# Fitting a helical minibinder to ribosomal protein bL9

The target was bL9, a protein of the large ribosomal subunit, from Desulfovibrionaceae. Its site ran along an alanine-rich helical stretch and took in a nearby pair of isoleucines and a loop glutamate.

Target sequence: MQIILRADVDTLGRLGEIITVKAGYGRNFLIPQGLAMLATESNKRVFANERKKLQAQRDHLKAAADTLAAKINAAVVAVEVRVGEGDRLYGSVTSADICAALAKIIGEEVDRKLLLLDAPIKALGKYEVAFKLHPDVTATCVVKVYRQGGSAADLDVAEEAAPEAEAPAEAAPEVAPEAAVE

Starting binder sequence: SSNERRFLNYIRKFAKVLEKMAEYGASKEEFKIFLNRVKEALYFFAKRFGLSDKRIDRLFKKFEKELEKLQ

The predicted pose of the binder on its target:
């Protein structure tokens, strides 16, 4: 069946695209949830009249994800863990642990299904963890895993010692960024 | 610095969205709610990357002044 998308739908298409889907998927999922409408001539006319409003709603949803991304990009999550002999973790830091700690810092909940973590963190250290908040919005936060009774600041030697881009500069030997300041 | 540049890019991005909301007739309540979310996010960003309070305050004052013109 042919449908008109009423929203950006990951893997299917963007707002206003006319696509063909299996009838069961369109009739029993997309249309009832307001994500699509049948591509009839009447509905094409209705969509043309609503397009501006739907585009504004789409832009607002992406912008809401961008505000969350800005908070996550600036967030530093410190997780205190128990260690045994030789600084081995007794357990691991899971997606749930990271999201719970993040929520306390940014003041809003983040669905752990949005967190891109292949395996629980099992070692002390400083990590960058990614979130896919929206098809077009990805964010990263810094996760510091430190020993109980220690300090997360022990992991920040690079930031405290040399705020001028020592580590990032080595990872990005292209020096042109300085010339891009206008 | 690259951190300051990232902050300015966020400012520009959010300013464009707020301008579009004003043009397309978002309600005053919707506009204020989103504006507060933007301010909160920028404050978190600025605090993390060490921008001065004076610069943050100046940027927000300038931003609000422009938004009053759109309302």
């Amino acid at each position: 069946m042919q449908i008109i998308l009423r929203a950006d739908v990951d893997t299917l298409g963007r707002l206003g695209e006319i696509i063909t889907v299996k009838a069961g998927y369109g009739r029993n999922f997309l249309i009832p949830q307001g994500l699509a409408m049948l591509a009839t001539e009447s509905n094409k006319r209705v969509f043309a009249n609503e397009r501006k409003k739907l585009q504004a709603q789409r832009d607002h949803l992406k912008a809401a994800a961008d505000t969350l991304a800005a908070k996550i990009n600036a967030a530093v999550v410190a997780v205190e863990v128990r260690v045994g002999e030789g600084d081995r973790l007794y357990g691991s830091v899971t997606s749930a642990d990271i999201c719970a700690a993040l929520a306390k810092i940014i003041g809003e909940e983040v669905d752990r299904k949005l967190l891109l973590l292949d395996a629980p963190i099992k070692a002390l250290g400083k990590y960058e963890v990614a979130f896919k908040l929206h098809p077009d919005v990805t964010a990263t936060c810094v996760v510091k895993v430190y020993r109980q009774g220690g300090s997360a600041a022990d992991l920040d030697v690079a930031e405290e010692a040399a705020p001028e881009a020592e580590a990032p500069a080595e990872a990005a030997p292209e020096v042109a960024p300085e010339a891009a300041v206008e | 610095s690259s951190n300051e540049r990232r902050f300015l890019n966020y400012i520009r991005k959010f300013a464009k969205v707020l301008e579009k909301m004003a043009e397309y007739g978002a309600s005053k309540e919707e506009f204020k709610i989103f504006l507060n979310r933007v301010k909160e996010a920028l404050y978190f960003f600025a605090k993390r990357f060490g921008l001065s309070d004076k610069r943050i305050d100046r940027l927000f004052k300038k931003f609000e002044k422009e938004l009053e013109k759109l309302q």

The 71-residue binder met this site with its helices 1 and 2. All the structures and effects described here were computed rather than measured. Each variant was built on the best design so far, called the template, and compared with it.

## The central alanines and the A74 edge

The first variant was R5A/F34K. The binder's R5 had no steady contact, while F34 in helix 2 lay against the target's A63, A64 and T67. The bottom line was poorer predicted binding, with no reliable placement of the binder. A charged lysine was probably a poor substitute for a ring covering methyl groups.

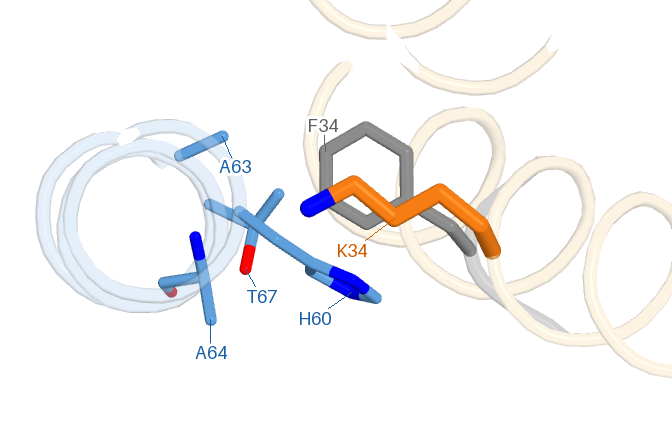
F34K overlaid on the template's pose near H60, A63, A64 and T67, with the old side chain gray, the new one orange and target residues blue. Only one of the repeated predictions is pictured each time, with dashes for its possible hydrogen bonds; the text counts only contacts that most of the models share.

Y10S/F49V replaced two binder rings: Y10 in helix 1 rested on the target's A70, and F49 in helix 2 grazed A74. Modelled binding dropped, and the docking became uncertain. Both swaps shortened a side chain, so either could have left nonpolar surface uncovered.

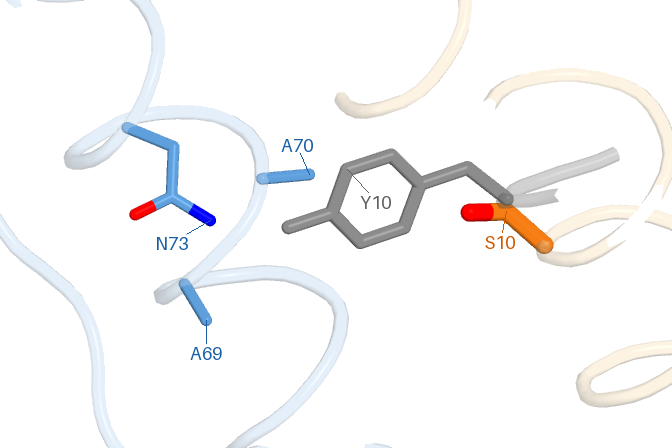
Y10S beside the target's A69, A70 and N73.

F34H/R48D altered the ring over A63, A64 and T67, along with a binder arginine lying on the target's A74. This variant was predicted to perform worse than the template and had no dependable pose. Histidine, like lysine, may have been too polar for position 34, although the new aspartate could also have contributed.

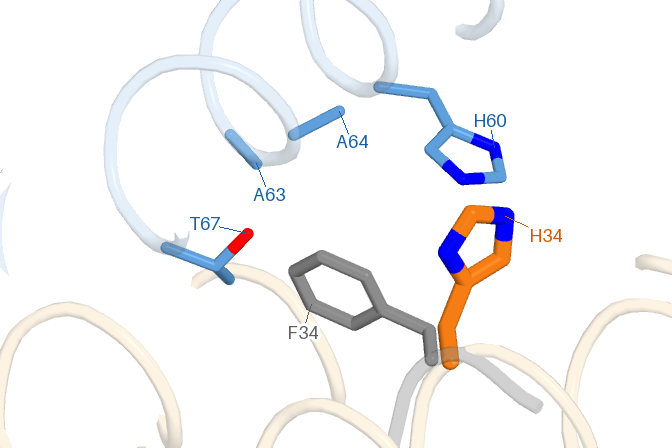
F34H overlaid on the template's pose near the target's H60, A63, A64 and T67.

I11L/R48N changed the same arginine and the binder's I11, which had no lasting target contact. Carrying these swaps, the binder was expected to attach more firmly, and it became the template. N48 still touched A74, L11 stayed off the target, and the binder's K13 now sat near the like-charged K62. A compact, neutral amide may have suited this edge, or leucine may have steadied helix 1.

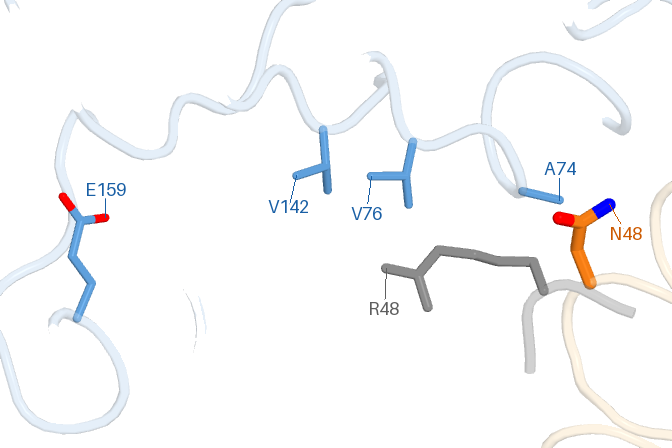
R48N with the target's A74, V76 and V142.

## Helix 1 from K52 to T67

In R12Y/Y24K, the binder's R12 had no regular partner, while Y24 leaned on the target's K52. Predicted affinity moved downward, and no trustworthy complex emerged. A tyrosine can lie along a lysine's hydrocarbon stem, whereas a second lysine would probably be repelled.

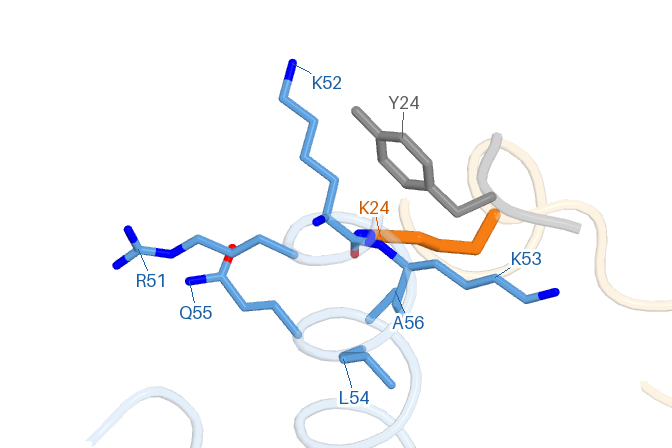
Y24K overlaid on the template's pose near the target's K52, K53 and A56.

F14D/M21F involved two nonpolar binder residues: F14 covered the target's A63, D66 and T67, and M21 touched H60. The result was much poorer predicted binding, without a convincing pose. Aspartate likely both removed the cover and put a negative charge beside D66, though the stiffer ring at 21 may have added strain.

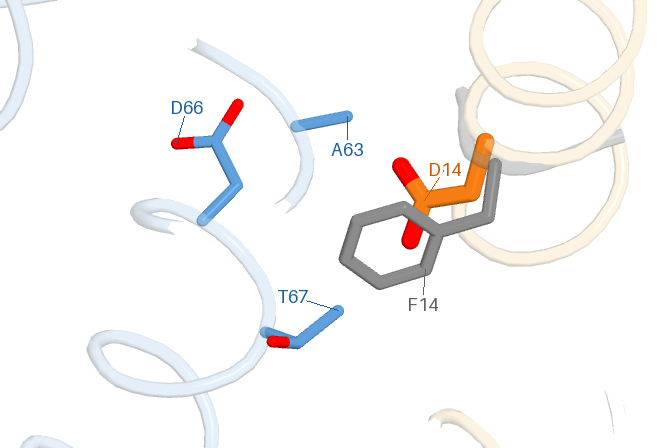
F14D overlaid on the template's pose near the target's A63, D66 and T67.

## Helix 2 beside A74 and the isoleucines

N9K/N48W swapped two binder asparagines, N9 with no steady contact and N48 against the target's A74. Modelled binding fell sharply, and the binder's position was unresolved. Tryptophan may have been too broad for a spot that had accommodated asparagine and a flexible arginine.

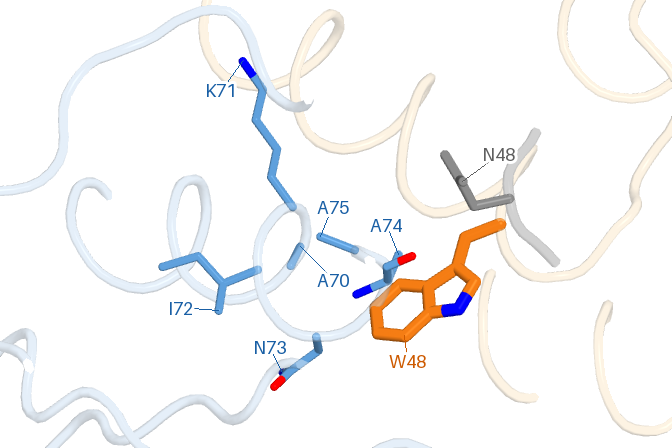
N48W overlaid on the template's pose near the target's K71, N73, A74 and A75.

R37Q/F44Y changed two well-connected binder residues. R37 packed against and hydrogen-bonded to the target's T67 and formed a salt bridge with E108, while F44 nestled among K71, A74, A75, I105 and I106. The variant was predicted to fare far worse than the template, with no reliable docking. Glutamine could not keep the charge pair, and tyrosine would have brought a hydroxyl into a greasy pocket; either might explain the loss.

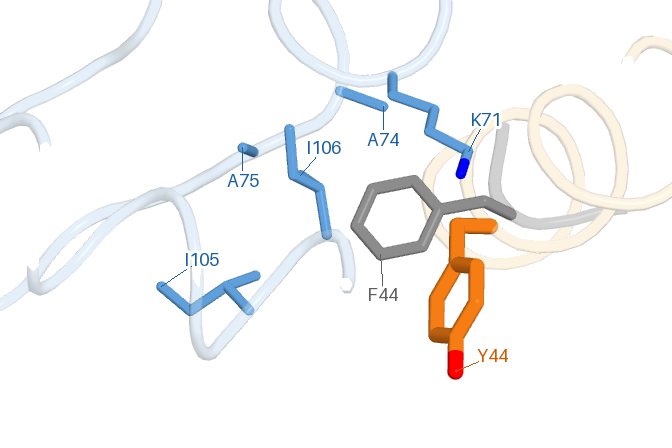
F44Y overlaid on the template's pose near the target's K71, A74, A75, I105 and I106.

M21A/F44D revisited that pocket and the binder methionine on the target's H60. This binder was expected to hold far less firmly, and its placement was uncertain. Burying a carboxylate against isoleucines is costly, so position 44 was the likelier cause, but alanine would also have reached less far toward H60.

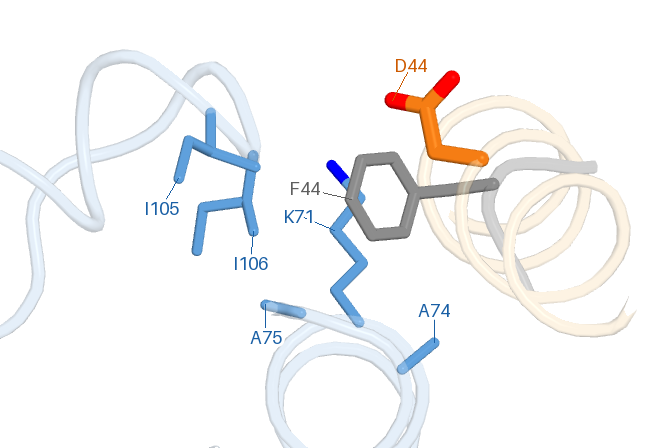
F44D overlaid on the template's pose near the target's K71, A74, A75, I105 and I106.

R12K/F49R paired the binder's noncontacting R12 with F49, which by then rested on the target's A74. Predicted affinity moved strongly upward, and both swaps joined the template. R49 kept the A74 contact, the binder's F45 regained its own contact there, and K12 stayed clear of the target. Arginine may have let the end of helix 2 seat better, but its share could not be separated from that of K12.

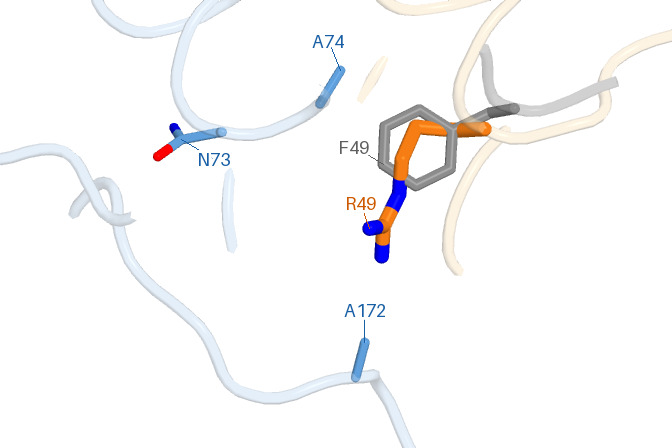
F49R beside the target's N73 and A74.

## The flanks of the two-helix face

R5Y/Y10F changed the binder's R5, still without a steady partner, and Y10, which lay on the target's A70 and now hydrogen-bonded to N73. It came down to much poorer predicted binding. F10 stayed on A70 but lost the hydrogen bond, and Y5 made no lasting contact. With the earlier serine variant, this suggested that position 10 needed both ring and hydroxyl, although neither swap was tested alone.

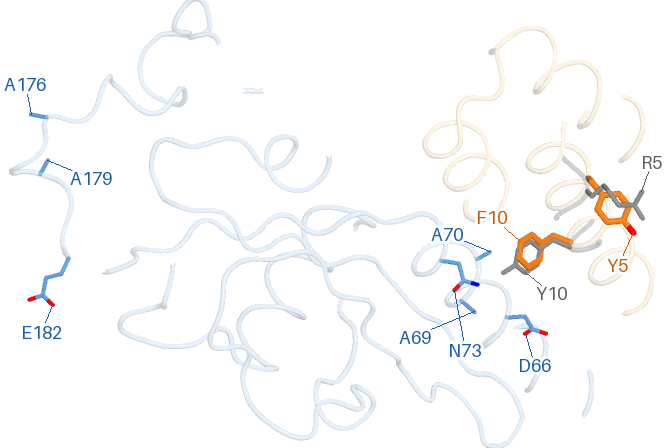
Y10F and R5Y, with target residues including D66, A69, A70 and N73.

A41Y/N48Y placed tyrosines where the binder's A41 fitted against the target's T67 and K71, and where N48 met A74. Modelled binding dropped steeply, leaving no credible pose. The helices probably approached too closely at 41 to admit a ring, and 48 may again have been crowded by an aromatic.

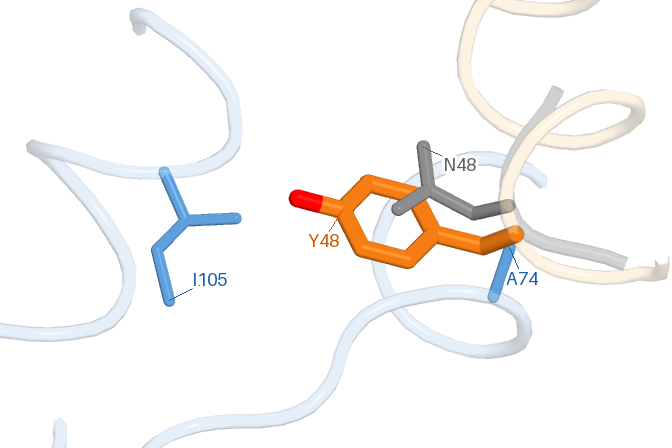
N48Y overlaid on the template's pose near the target's A74 and I105.

Y24W/F45V touched opposite ends of the interface, the binder's Y24 on the target's K52 and F45 on A74. It was predicted to do worse than the template. The pose shifted, putting W24 on A56 and H60 and V45 on A70. The binder's E40 lost its packing and salt bridge with K71, and R49 left A74. Enlarging one end while trimming the other seemed to have pulled helix 2 out of register.

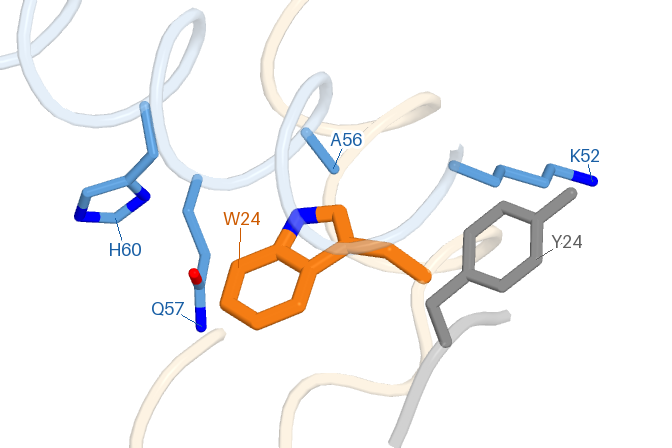
Y24W among the target's K52, A56, Q57 and H60.

V17I/R49W enlarged the binder's V17, on the target's A63, and replaced R49, on A74. The expected grip was far weaker. The binder moved, with I17 still on A63 but W49 making no steady contact. The extra methyl might have wedged helix 1 outward, or the indole might have fitted poorly beside A74.

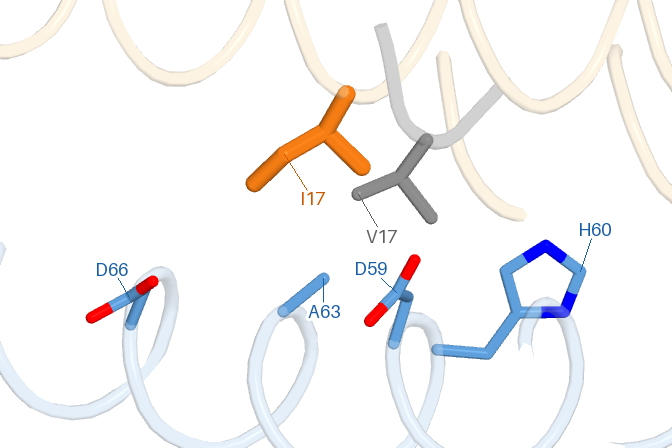
V17I with the target's D59, H60, A63 and D66.

## Charge and packing from D59 to A74

K20E/I33K reversed the charge of the binder's K20, which formed a salt bridge with the target's D59, and changed I33, which had no steady contact. Predicted affinity went up, making this the new template. In a shifted pose, E20 packed against D59 despite their matching charges, and K33 stayed off the target. The binder's R37 and E40 also came near like charges, K71 and E108 respectively. These contacts did not explain the gain, but the K20 salt bridge was evidently dispensable in this pairing.

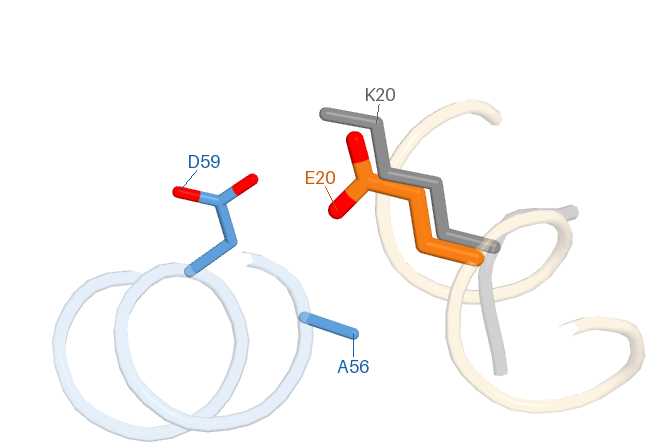
K20E beside the target's A56 and D59.

A41G/F45N reduced the binder's A41, against the target's T67 and K71, and F45, against A74. The upshot was much poorer predicted binding and no settled pose. Glycine removes a methyl and tends to loosen a helix, while asparagine gives up a nonpolar ring, so both plausibly weakened the packing.

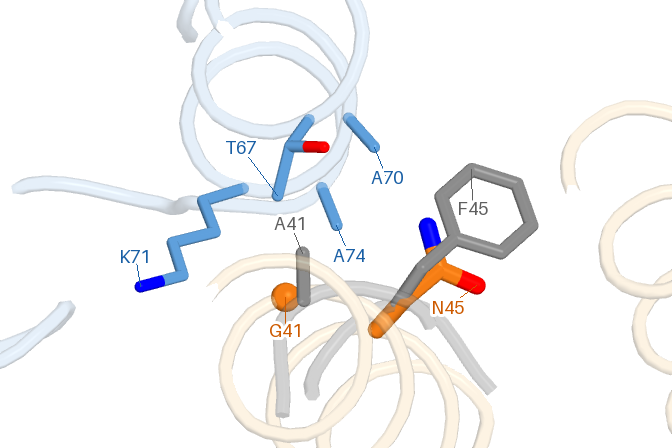
A41G and F45N with the target's T67, A70, K71 and A74.

K13I/L35F changed the binder's noncontacting L35 and its K13, which packed and formed a salt bridge with the target's D66 while lying near K62. Modelled binding fell a long way, and the docking was unreliable. Losing the D66 pair probably outweighed any relief from K62, though F35 could have disturbed the binder's own fold.

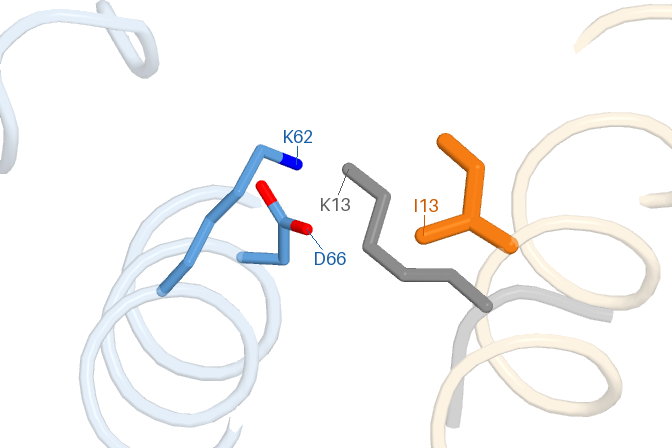
K13I near the target's K62 and D66.

R49F/D53T restored phenylalanine where the binder's R49 met the target's A74, and altered D53 in helix 3, which had no steady contact. The variant was predicted to be about on par with the template, which was retained. F49 kept the A74 contact. The binder's F44 gained A75 and F45 gained A70, while E20 stopped packing on D59. R37 gave up packing on T67, moved away from K71 and hydrogen-bonded to the A64 backbone. Arginine therefore seemed inessential at 49 in this background, a reason not to credit it alone with the earlier gain.

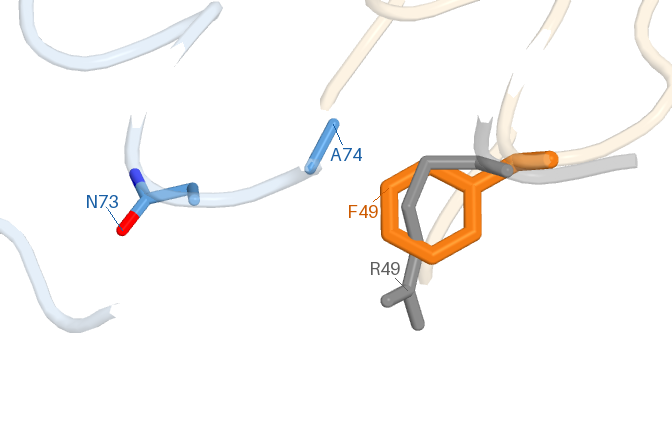
R49F beside the target's N73 and A74.

## The interface as a whole

The best design carried I11L/R12K/K20E/I33K/R48N/F49R. It had a confidently modelled interface and was predicted to bind far better than the starting design.

Final binder sequence: SSNERRFLNYLKKFAKVLEEMAEYGASKEEFKKFLNRVKEALYFFAKNRGLSDKRIDRLFKKFEKELEKLQ

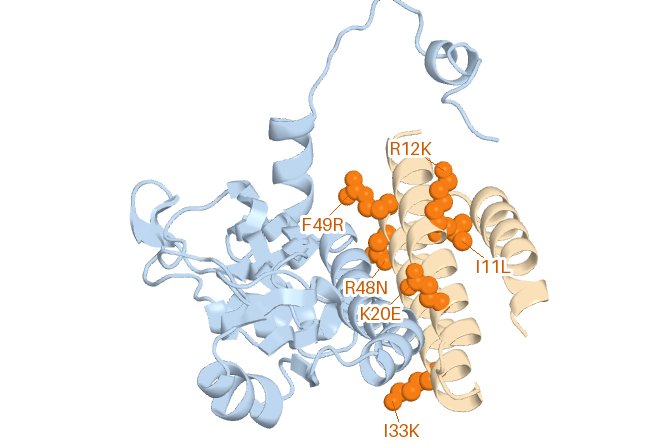
The final complex, with the target pale blue, the binder pale orange and side chains that differ from the start shown as orange spheres.

Since swaps always came in pairs, each positional preference remained an inference. The predictions favored a nonpolar center, with the binder's F14 and F34 over the target's A63 and T67, F44 against I105 and I106, and F45 on A74. They favored keeping A41 and V17 compact, and retaining M21 on H60 and Y24 on K52 and A56.

Around that center, they favored the binder's Y10 hydrogen-bonded to N73, and salt bridges from K13 to D66, R37 to E108 and E40 to K71. Beside A74, they preferred a small neutral amide at 48 and accepted arginine or phenylalanine at 49. They argued against polar or charged replacements for the central phenylalanines, a ring or glycine at 41, large aromatics at 48, and tryptophan at 24 or 49.